The target was peptidase E from Psychroflexus; the chain shown may be one domain of it. Residues of both chains are numbered sequentially along the sequences given here.

Target sequence: MNINLAFILSFLMSFSASKHEYYLSVTDVDYIEDQNSIQIISRVFVDDFENVLKKRYQKPFVLIEGNEIEETETYIERYINQKFSVEVDGKSTKLNYLGFKYKDDMVFLFIEINDIKPFSKITIKDEILIDLFKTQKNLIHFTAQNFRQSFILEKDLETKTLHLN

Starting nanobody (VHH): QVQLQESGGGLVQAGGSLRLSCAASRSIDDRFLLNWYRQPPGMQRELVATIAYLDITRYADSVKGRFTISRDRARNTVYLQMNSLKPEDTGVYYCNALRLQPGTFGIGDYWGQGTQVTVSS

Co-folded model of the target and the binder:
Amino acid sequence: MNINLAFILSFLMSFSASKHEYYLSVTDVDYIEDQNSIQIISRVFVDDFENVLKKRYQKPFVLIEGNEIEETETYIERYINQKFSVEVDGKSTKLNYLGFKYKDDMVFLFIEINDIKPFSKITIKDEILIDLFKTQKNLIHFTAQNFRQSFILEKDLETKTLHLN
Amino acid sequence: QVQLQESGGGLVQAGGSLRLSCAASRSIDDRFLLNWYRQPPGMQRELVATIAYLDITRYADSVKGRFTISRDRARNTVYLQMNSLKPEDTGVYYCNALRLQPGTFGIGDYWGQGTQVTVSS
Repeated sequence: MNINLAFILSFLMSFSASKHEYYLSVTDVDYIEDQNSIQIISRVFVDDFENVLKKRYQKPFVLIEGNEIEETETYIERYINQKFSVEVDGKSTKLNYLGFKYKDDMVFLFIEINDIKPFSKITIKDEILIDLFKTQKNLIHFTAQNFRQSFILEKDLETKTLHLN
Repeated sequence: QVQLQESGGGLVQAGGSLRLSCAASRSIDDRFLLNWYRQPPGMQRELVATIAYLDITRYADSVKGRFTISRDRARNTVYLQMNSLKPEDTGVYYCNALRLQPGTFGIGDYWGQGTQVTVSS
């Protein structure tokens, strides 16, 4: 009796595991000490990003070069400010959204944080696309001088603090 | 700066298998995003599969469950294992590597020359 139930559960778990899809973003966060800046480039897939903007803001976003609605830059900046943040030595920072670019099947988001002196602690929060996909993986590559670390931010683990010393 | 060379294409019957290889001219670090694209006859190039840090993968819906992207760090090589091939999988398959350059907002976007895959019915 219990063997048949265990077999059914094992089959369902195996089938469910084969259906699990990861959604991906990749974000480079680099401290450029001689410029006193943190430079951030985030890469998201065009179709995923278009879908989240449509769903979140209820507007007919089209992420095809030359066909964007007029408000596109404003809502991308708003989305970034709502879903991404950086604290340096426990203090919030201002994200300066510089724009976006299409390359292949991706949207590149360019962000800069100015007036950053050397620091010992950084906290990164990345919730981009987690509001659309439960299995979103936000891969972060961080570099500051000789320190480098890569990690994944995801649902229920959207924030990471790094200690440089 | 990175040169990519695909191999392993050819003619195969429907239901068959092929493994594509993409050799990189130098070490491919963890910051590279590695892709396979294909261009079917008379159509636009389309993304097939992606592999990133910690072997996180993403597939086009049309190839899920049939194709597997993987990498060999020691050989600086990316693979595409293609099983249960269909005539609609016919096309030129391209390897692509994408990496950002710190300090300049630069984008390194590297493409191979392509390898032909033909699936006969």

Structures and outcomes alike were computed, not measured: every effect reported here rests on how a structure prediction model scored the interface.

The first mutant combined two substitutions in the nanobody, Y53->F in CDR2 and G103->Y in CDR3. Once both were made, the predicted interaction with the target was severely undermined, and the starting design remained the incumbent. Y53 had packed against target L139, H141 and S150; F53 gave up H141 and leaned on V26 and I140 instead. The backbone hydrogen bond from G103 to target Q39 disappeared, and Y103 packed on I32. Glycine has no side chain, so the bulk of tyrosine may have disturbed the loop, although the two substitutions were not separated.

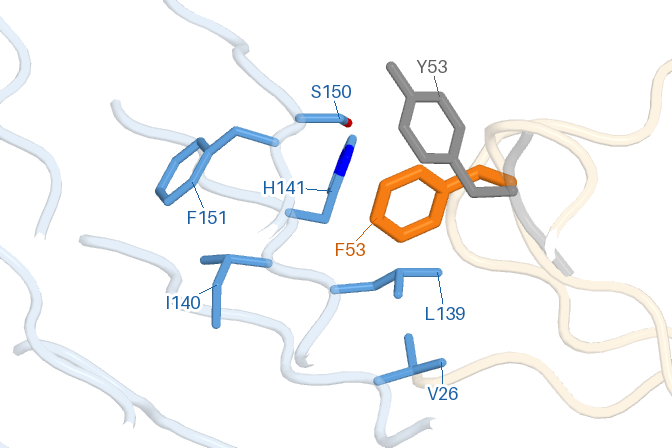
Close-up of Y53->F, with the old side chain in gray, the new one in orange and target residues V26, L139, I140, H141, S150 and F151 in blue. Only one of the repeated predictions is pictured each time, with dashes for its possible hydrogen bonds; a bond that most other predictions lack is treated as absent in the text.

The next mutant carried G103->L alone, in CDR3. Predicted affinity after G103->L stood far below that of the incumbent, which was retained. In the incumbent, G103 offered only its backbone, hydrogen-bonded to target Q39. With leucine there, the model did not settle on a reliable placement, so no replacement contact could be read. The likeliest reason is again size: a side chain was added where the loop had none.

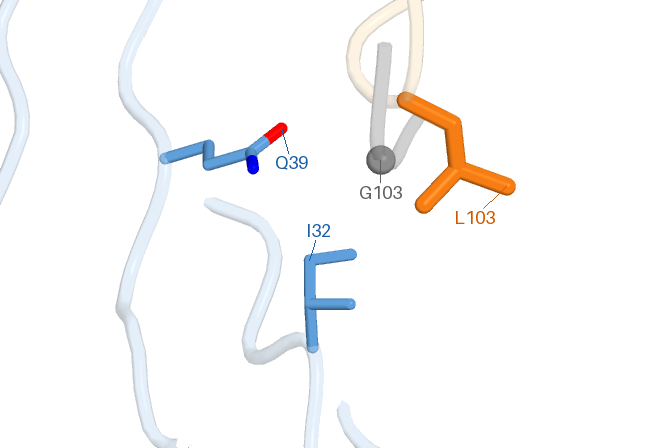
Close-up of G103->L, with target residues I32 and Q39.

Two CDR3 substitutions followed together, L98->Y and F105->L. L98->Y with F105->L, predicted binding outlook: strongly negative, and the incumbent stood. L98 had packed on target K103 and F108, while F105 had covered Q39, I41, L98 and F110. Neither new side chain was placed with confidence. The contacts therefore could not show which substitution was responsible, or whether both were.

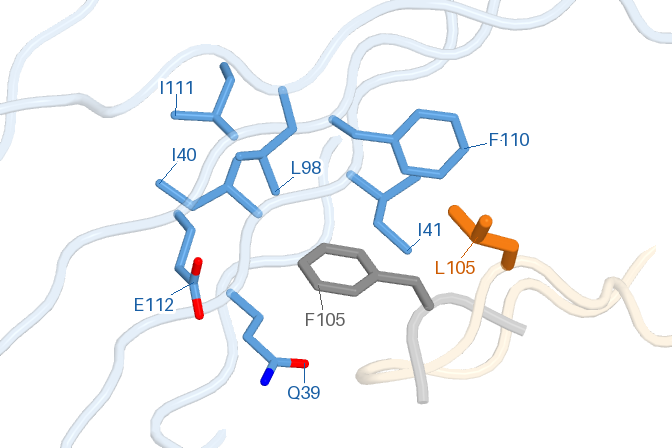
Close-up of F105->L, with target residues Q39, I40, I41, L98, F110, I111 and E112.

The next mutant joined R31->S in CDR1 to L100->H in CDR3. In the presence of R31->S and L100->H, predicted binding to the target appeared diminished, and neither was kept. R31 had formed salt bridges with target D28 and D30 and hydrogen bonds to T143 and the backbone of H141; S31 only grazed R43 and H141. H100 kept D28 and I41 but lost R43 and F108. Loss of the positive charge facing two aspartates probably contributed, though the share of L100->H is unknown.

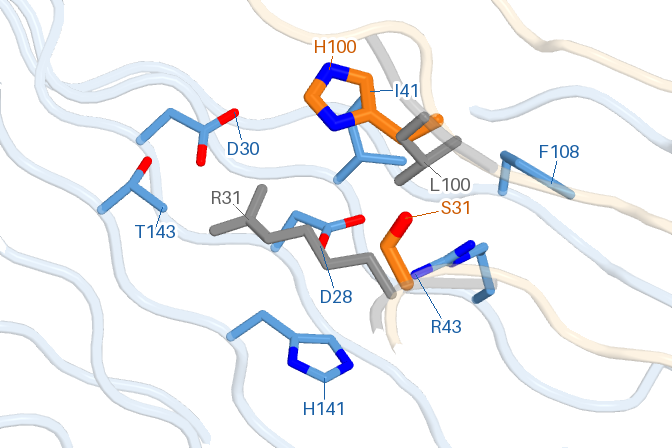
Close-up of R31->S and L100->H, with target residues D28, D30, I41, R43, F108, H141 and T143.

L54->E in CDR2 was then paired with F105->L in CDR3. Once L54->E and F105->L were made, the predicted interaction with the target was strengthened, and both were carried forward in a new incumbent. E54 still packed on target I152, as L54 had, while L105 retained only a slight touch on Q39. Elsewhere, Y53 gained F151 and I152, and I56 gained L139, but R31 lost its salt bridges with D28 and D30. These mixed changes do not clearly explain the gain, and the two substitutions cannot be credited separately.

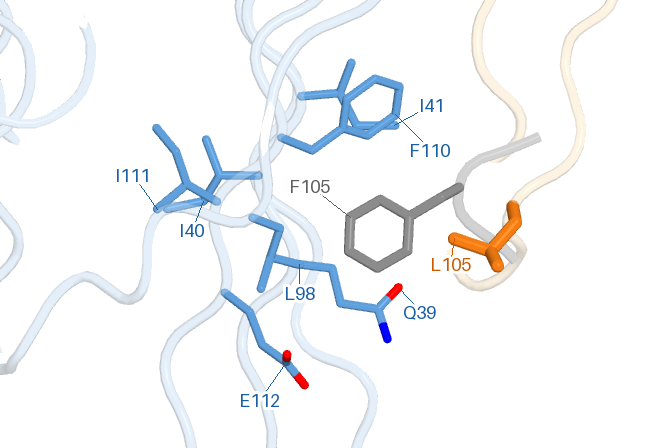
Close-up of F105->L, with target residues Q39, I40, I41, L98, F110, I111 and E112.

P102->I, in CDR3, was tested alone. Predicted affinity after P102->I stood far below that of the incumbent, so proline was retained. P102 had packed on target T143. I102 had no dependable modelled position, and the contacts gave no reason for the size of the loss.

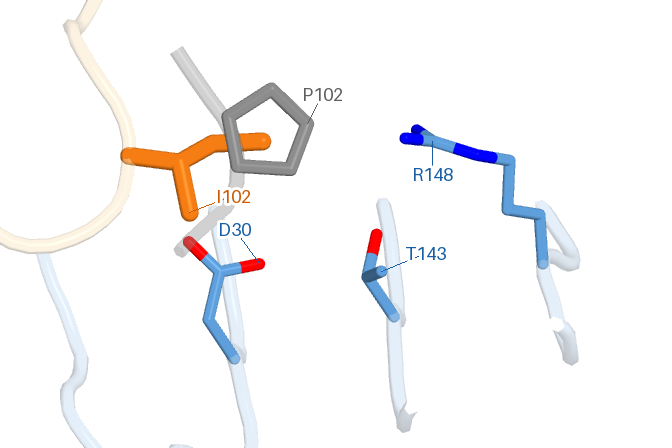
Close-up of P102->I, with target residues D30, T143 and R148.

The following mutant held Y53->L in CDR2 and L100->M in CDR3. Y53->L with L100->M, predicted binding outlook: strongly negative, and the incumbent was unchanged. In the incumbent, Y53 packed on target L139, H141, S150, F151 and I152, and its side chain hydrogen-bonded to the backbone of S150. L53 lost I152 and that hydrogen bond, which leucine, lacking a hydroxyl, cannot make. M100 kept the contacts of L100 with D28, I41 and R43 and added F108, so the visible losses lay mostly around position 53.

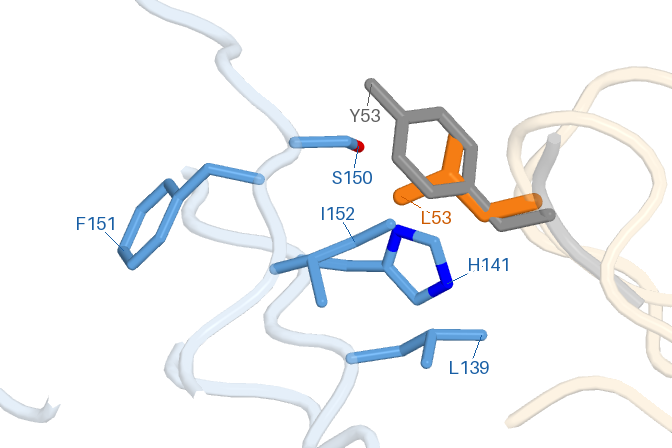
Close-up of Y53->L, with target residues L139, H141, S150, F151 and I152.

P102->R placed a long, positively charged side chain at the same CDR3 position tested earlier with isoleucine. In the presence of P102->R, predicted binding to the target appeared diminished, and proline stayed. P102 had touched only target T143, whereas R102 packed on D30, I32 and T143 and hydrogen-bonded through its side chain to the backbone of Y31. The mutant thus gained contacts and still fared worse; the contacts do not explain why.

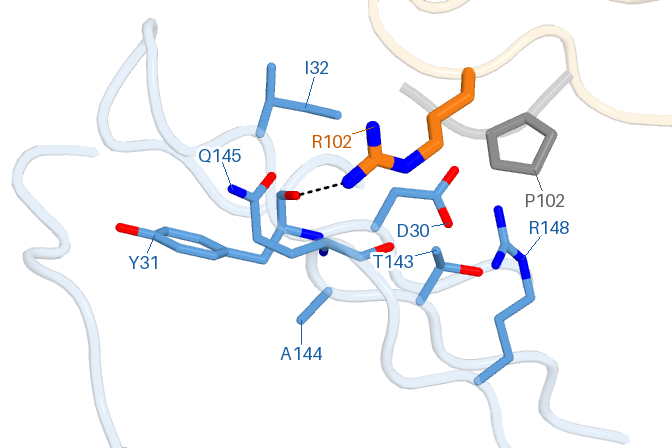
Close-up of P102->R, with target residues D30, Y31, I32, T143, A144, Q145 and R148.

Two CDR2 substitutions were then combined, Y53->T and I56->K. Once Y53->T and I56->K were made, the predicted interaction with the target was severely undermined, and the incumbent was retained. I56 had packed on target Y22, L24, K137, L139 and I152, next to the broad contact made by Y53. Neither T53 nor K56 was confidently placed. A charged lysine probably suited this largely hydrophobic neighborhood poorly, particularly beside target K137, but the effect of Y53->T was not isolated.

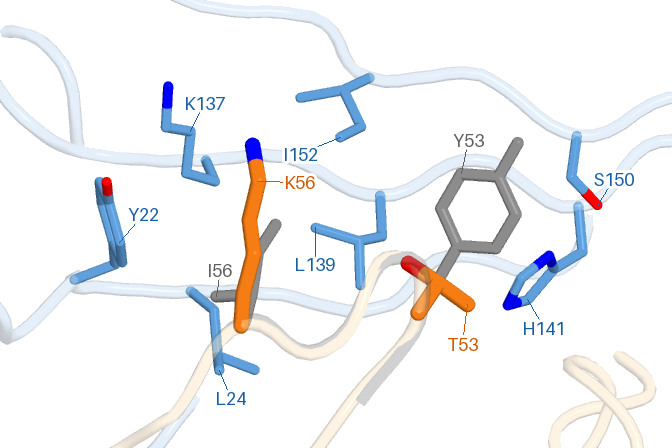
Close-up of Y53->T and I56->K, the mutant laid onto the earlier design's pose, with target residues Y22, L24, K137, L139, H141, S150 and I152.

The next mutant carried three substitutions, Y53->T in CDR2 with P102->Y and G103->W in CDR3. Predicted affinity after Y53->T, P102->Y and G103->W stood far below that of the incumbent, and none was kept. T53 packed only on target L139, losing H141, S150, F151 and I152. Y102 lost T143 and merely brushed Q39 and I41, while W103 had only a faint contact with Q39. R31 regained a salt bridge with D30, which evidently did not compensate. Threonine was probably too small to cover the surface that tyrosine had covered, though the three effects remain entangled.

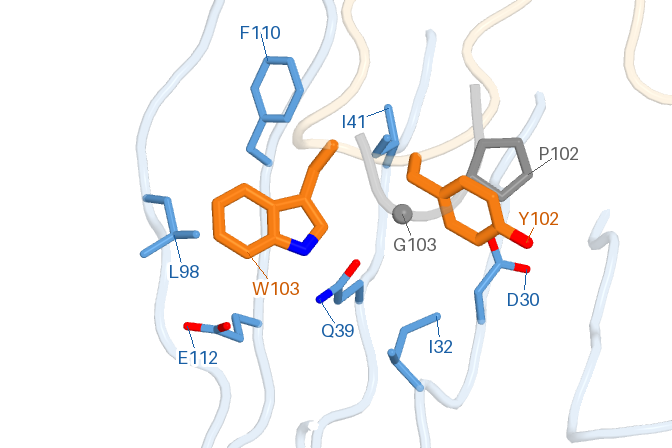
Close-up of P102->Y and G103->W, the old binder laid onto the new pose, with target residues D30, I32, Q39, I41, L98, F110 and E112.

Neighboring CDR3 positions were changed next, by L100->T and Q101->V. L100->T with Q101->V, predicted binding outlook: positive, and both entered the new incumbent. T100 kept the contacts of L100 with target D28, I41 and R43, added F108 and formed a hydrogen bond to D28. V101 had no steady contact with the target, and Q101 had made only a slight one. R31 also regained its salt bridge with target D30. A polar threonine beside an aspartate is a plausible source of the gain, but Q101->V was not tested apart.

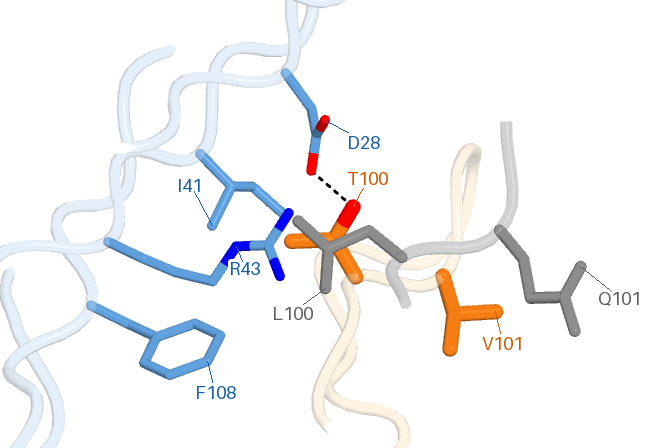
Close-up of L100->T and Q101->V, with target residues D28, I41, R43 and F108.

L98->Y returned to CDR3, now with G106->N. In the presence of L98->Y and G106->N, predicted binding to the target appeared greatly diminished, and the incumbent stood. L98 had packed on target M106 and F108 and hydrogen-bonded through its backbone to R43; Y98 kept only F108. The slight touch of G106 on I41 was lost, as were contacts of Y37 with D105 and T50 with F45. The larger, more polar tyrosine probably fitted less well beside M106 and F108, although G106->N may have contributed.

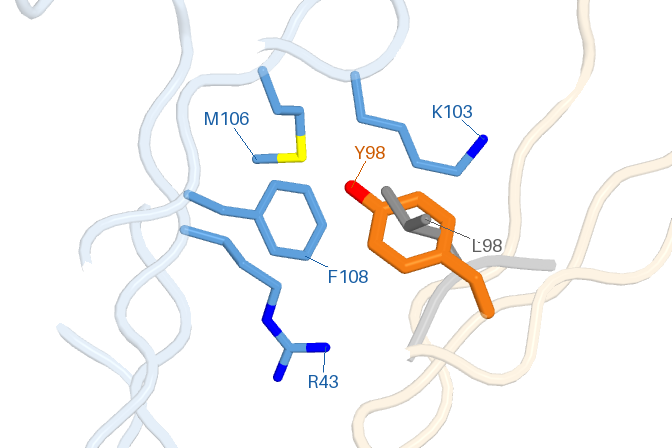
Close-up of L98->Y, with target residues R43, K103, M106 and F108.

R99->G was made alone in CDR3, removing a positively charged side chain. Once R99->G was made, the predicted interaction with the target was strengthened, and glycine was carried forward. Both R99 and G99 only skimmed target R43 and F108, and a few contacts elsewhere were lost, including those of I56 with L24 and T100 with F108. The gain therefore did not come from added contact. Relief of repulsion between R99 and the like-charged target R43 is a reasonable inference.

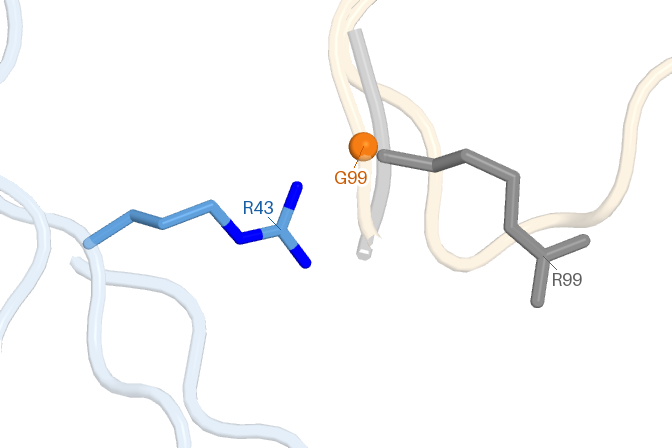
Close-up of R99->G, with target residue R43.

R31->L, in CDR1, was also tested alone. Predicted affinity after R31->L stood far below that of the incumbent, so arginine was retained. R31 had packed on target D28 and H141, formed a salt bridge with D30 and hydrogen-bonded through its backbone to R43. L31 had no trustworthy modelled placement. Leucine carries no charge to answer the target's aspartates, which probably accounts for much of the loss.

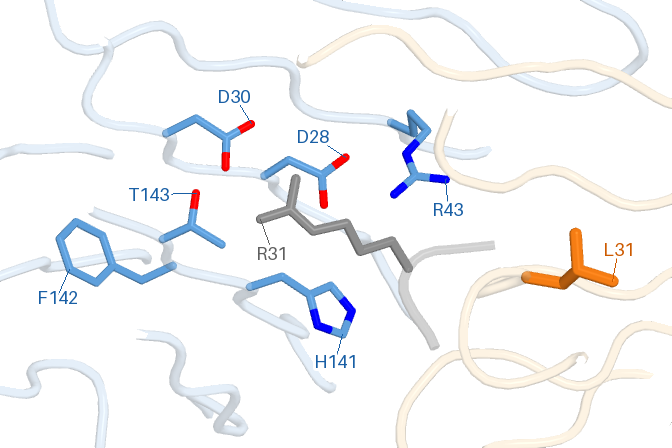
Close-up of R31->L, the mutant laid onto the earlier design's pose, with target residues D28, D30, R43, H141, F142 and T143.

Y53->F was then revisited in CDR2, this time with L98->G in CDR3. Y53->F with L98->G, predicted binding outlook: negative, and neither was adopted. F53 kept target H141, S150, F151 and I152 and added L139, but lost the side-chain hydrogen bond to the backbone of S150. G98 retained its own backbone hydrogen bond to R43 yet lost all packing on K103, M106 and F108. The missing hydroxyl at 53 and the missing side chain at 98 are both plausible causes.

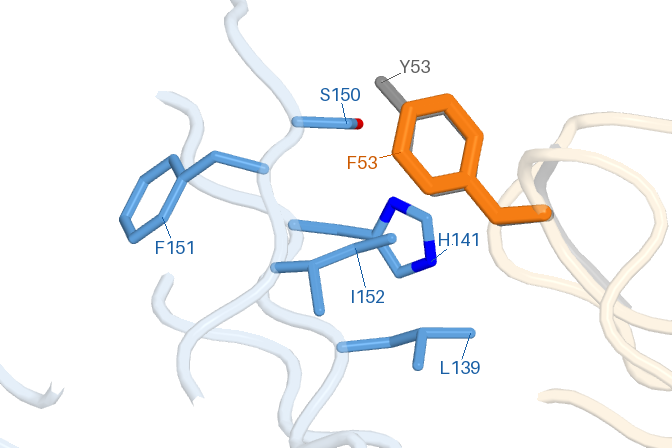
Close-up of Y53->F, with target residues L139, H141, S150, F151 and I152.

Three CDR3 substitutions came next: P102->I, L105->F, which restored the starting residue, and G108->L. In the presence of P102->I, L105->F and G108->L, predicted binding to the target appeared enhanced, and all three were carried forward. I102 packed on target D30, which P102 had only grazed. F105 kept Q39, I41 and F110 and added L98 and I111, while L108, like G108, had no steady contact. R31 also gained a salt bridge with D28. The larger aromatic side chain at 105 probably helped, but no single substitution can be credited.

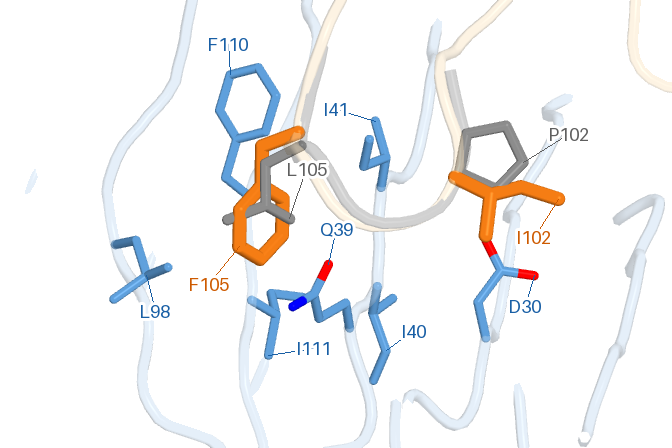
Close-up of P102->I and L105->F, with target residues D30, Q39, I40, I41, L98, F110 and I111.

The next mutant paired R58->K in CDR2 with L98->F in CDR3. Once R58->K and L98->F were made, the predicted interaction with the target was undermined, and both were rejected. R58 had formed salt bridges with target D47 and D48; K58 kept only the one with D48. F98 held the backbone hydrogen bond to R43 and packed on more residues than L98 had, adding R43 and K103. Meanwhile Y37 lost D105, T50 lost F45 and T100 lost F108. The weaker charge pairing at 58 may have mattered, but the contributions were not separated.

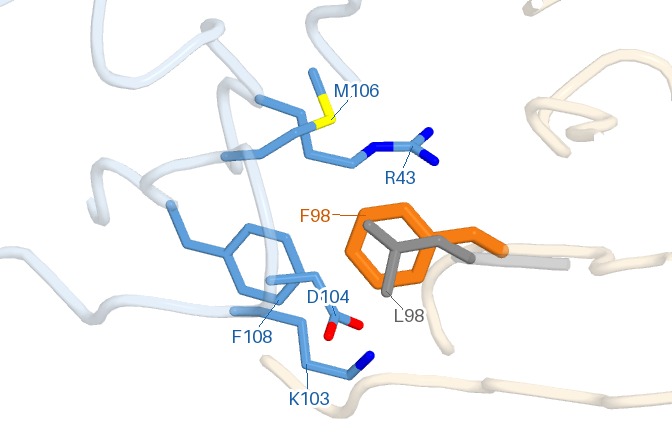
Close-up of L98->F, with target residues R43, K103, D104, M106 and F108.

The final design was therefore the incumbent that had gained P102->I, L105->F and G108->L. It also carried L54->E, R99->G, L100->T and Q101->V, and its predicted binding was far better than that of the starting nanobody.

Final nanobody: QVQLQESGGGLVQAGGSLRLSCAASRSIDDRFLLNWYRQPPGMQRELVATIAYEDITRYADSVKGRFTISRDRARNTVYLQMNSLKPEDTGVYYCNALGTVIGTFGILDYWGQGTQVTVSS

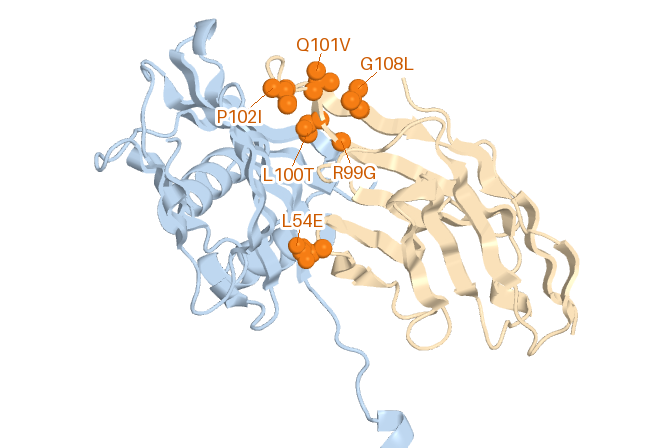
The whole final complex, with the target in pale blue, the binder in pale orange and the side chains that differ from the start shown as orange spheres.

Taken together, the predictions favored a binder that answered the target's acidic patches with positive charge and its hydrophobic strands with well-fitted, mostly nonpolar side chains. At position 31, arginine faced target D28 and D30; leucine alone was strongly disfavored, and serine fared worse in a pair. R58 served D47 and D48 in the same way, with lysine disfavored only in combination. K64, paired with target E21, and D109, paired with K103, were never varied.

In CDR2, tyrosine at 53 was the preferred residue: phenylalanine, leucine and threonine all appeared in weaker mutants, though always with other substitutions. An aromatic ring plus a hydroxyl suited the surface around H141, S150, F151 and I152. I56 filled a mostly hydrophobic neighborhood where lysine looked unsuitable.

In CDR3, leucine at 98 was retained over tyrosine, glycine and phenylalanine, again never tested alone. Threonine at 100 was favored beside D28, subject to its pairing with Q101->V. Glycine at 103 is best left alone, since leucine by itself was costly and tyrosine and tryptophan appeared only in much weaker mutants. Positive charge at 99, near target R43, is best avoided.

Positions 102 and 105 depended on context. Isoleucine at 102 was strongly disfavored alone, yet was accepted alongside L105->F and G108->L in a later background. Both leucine and phenylalanine at 105 occurred in improved designs, with phenylalanine making the broader contact in the final one. Such positions are better tested in combination than settled by a single substitution.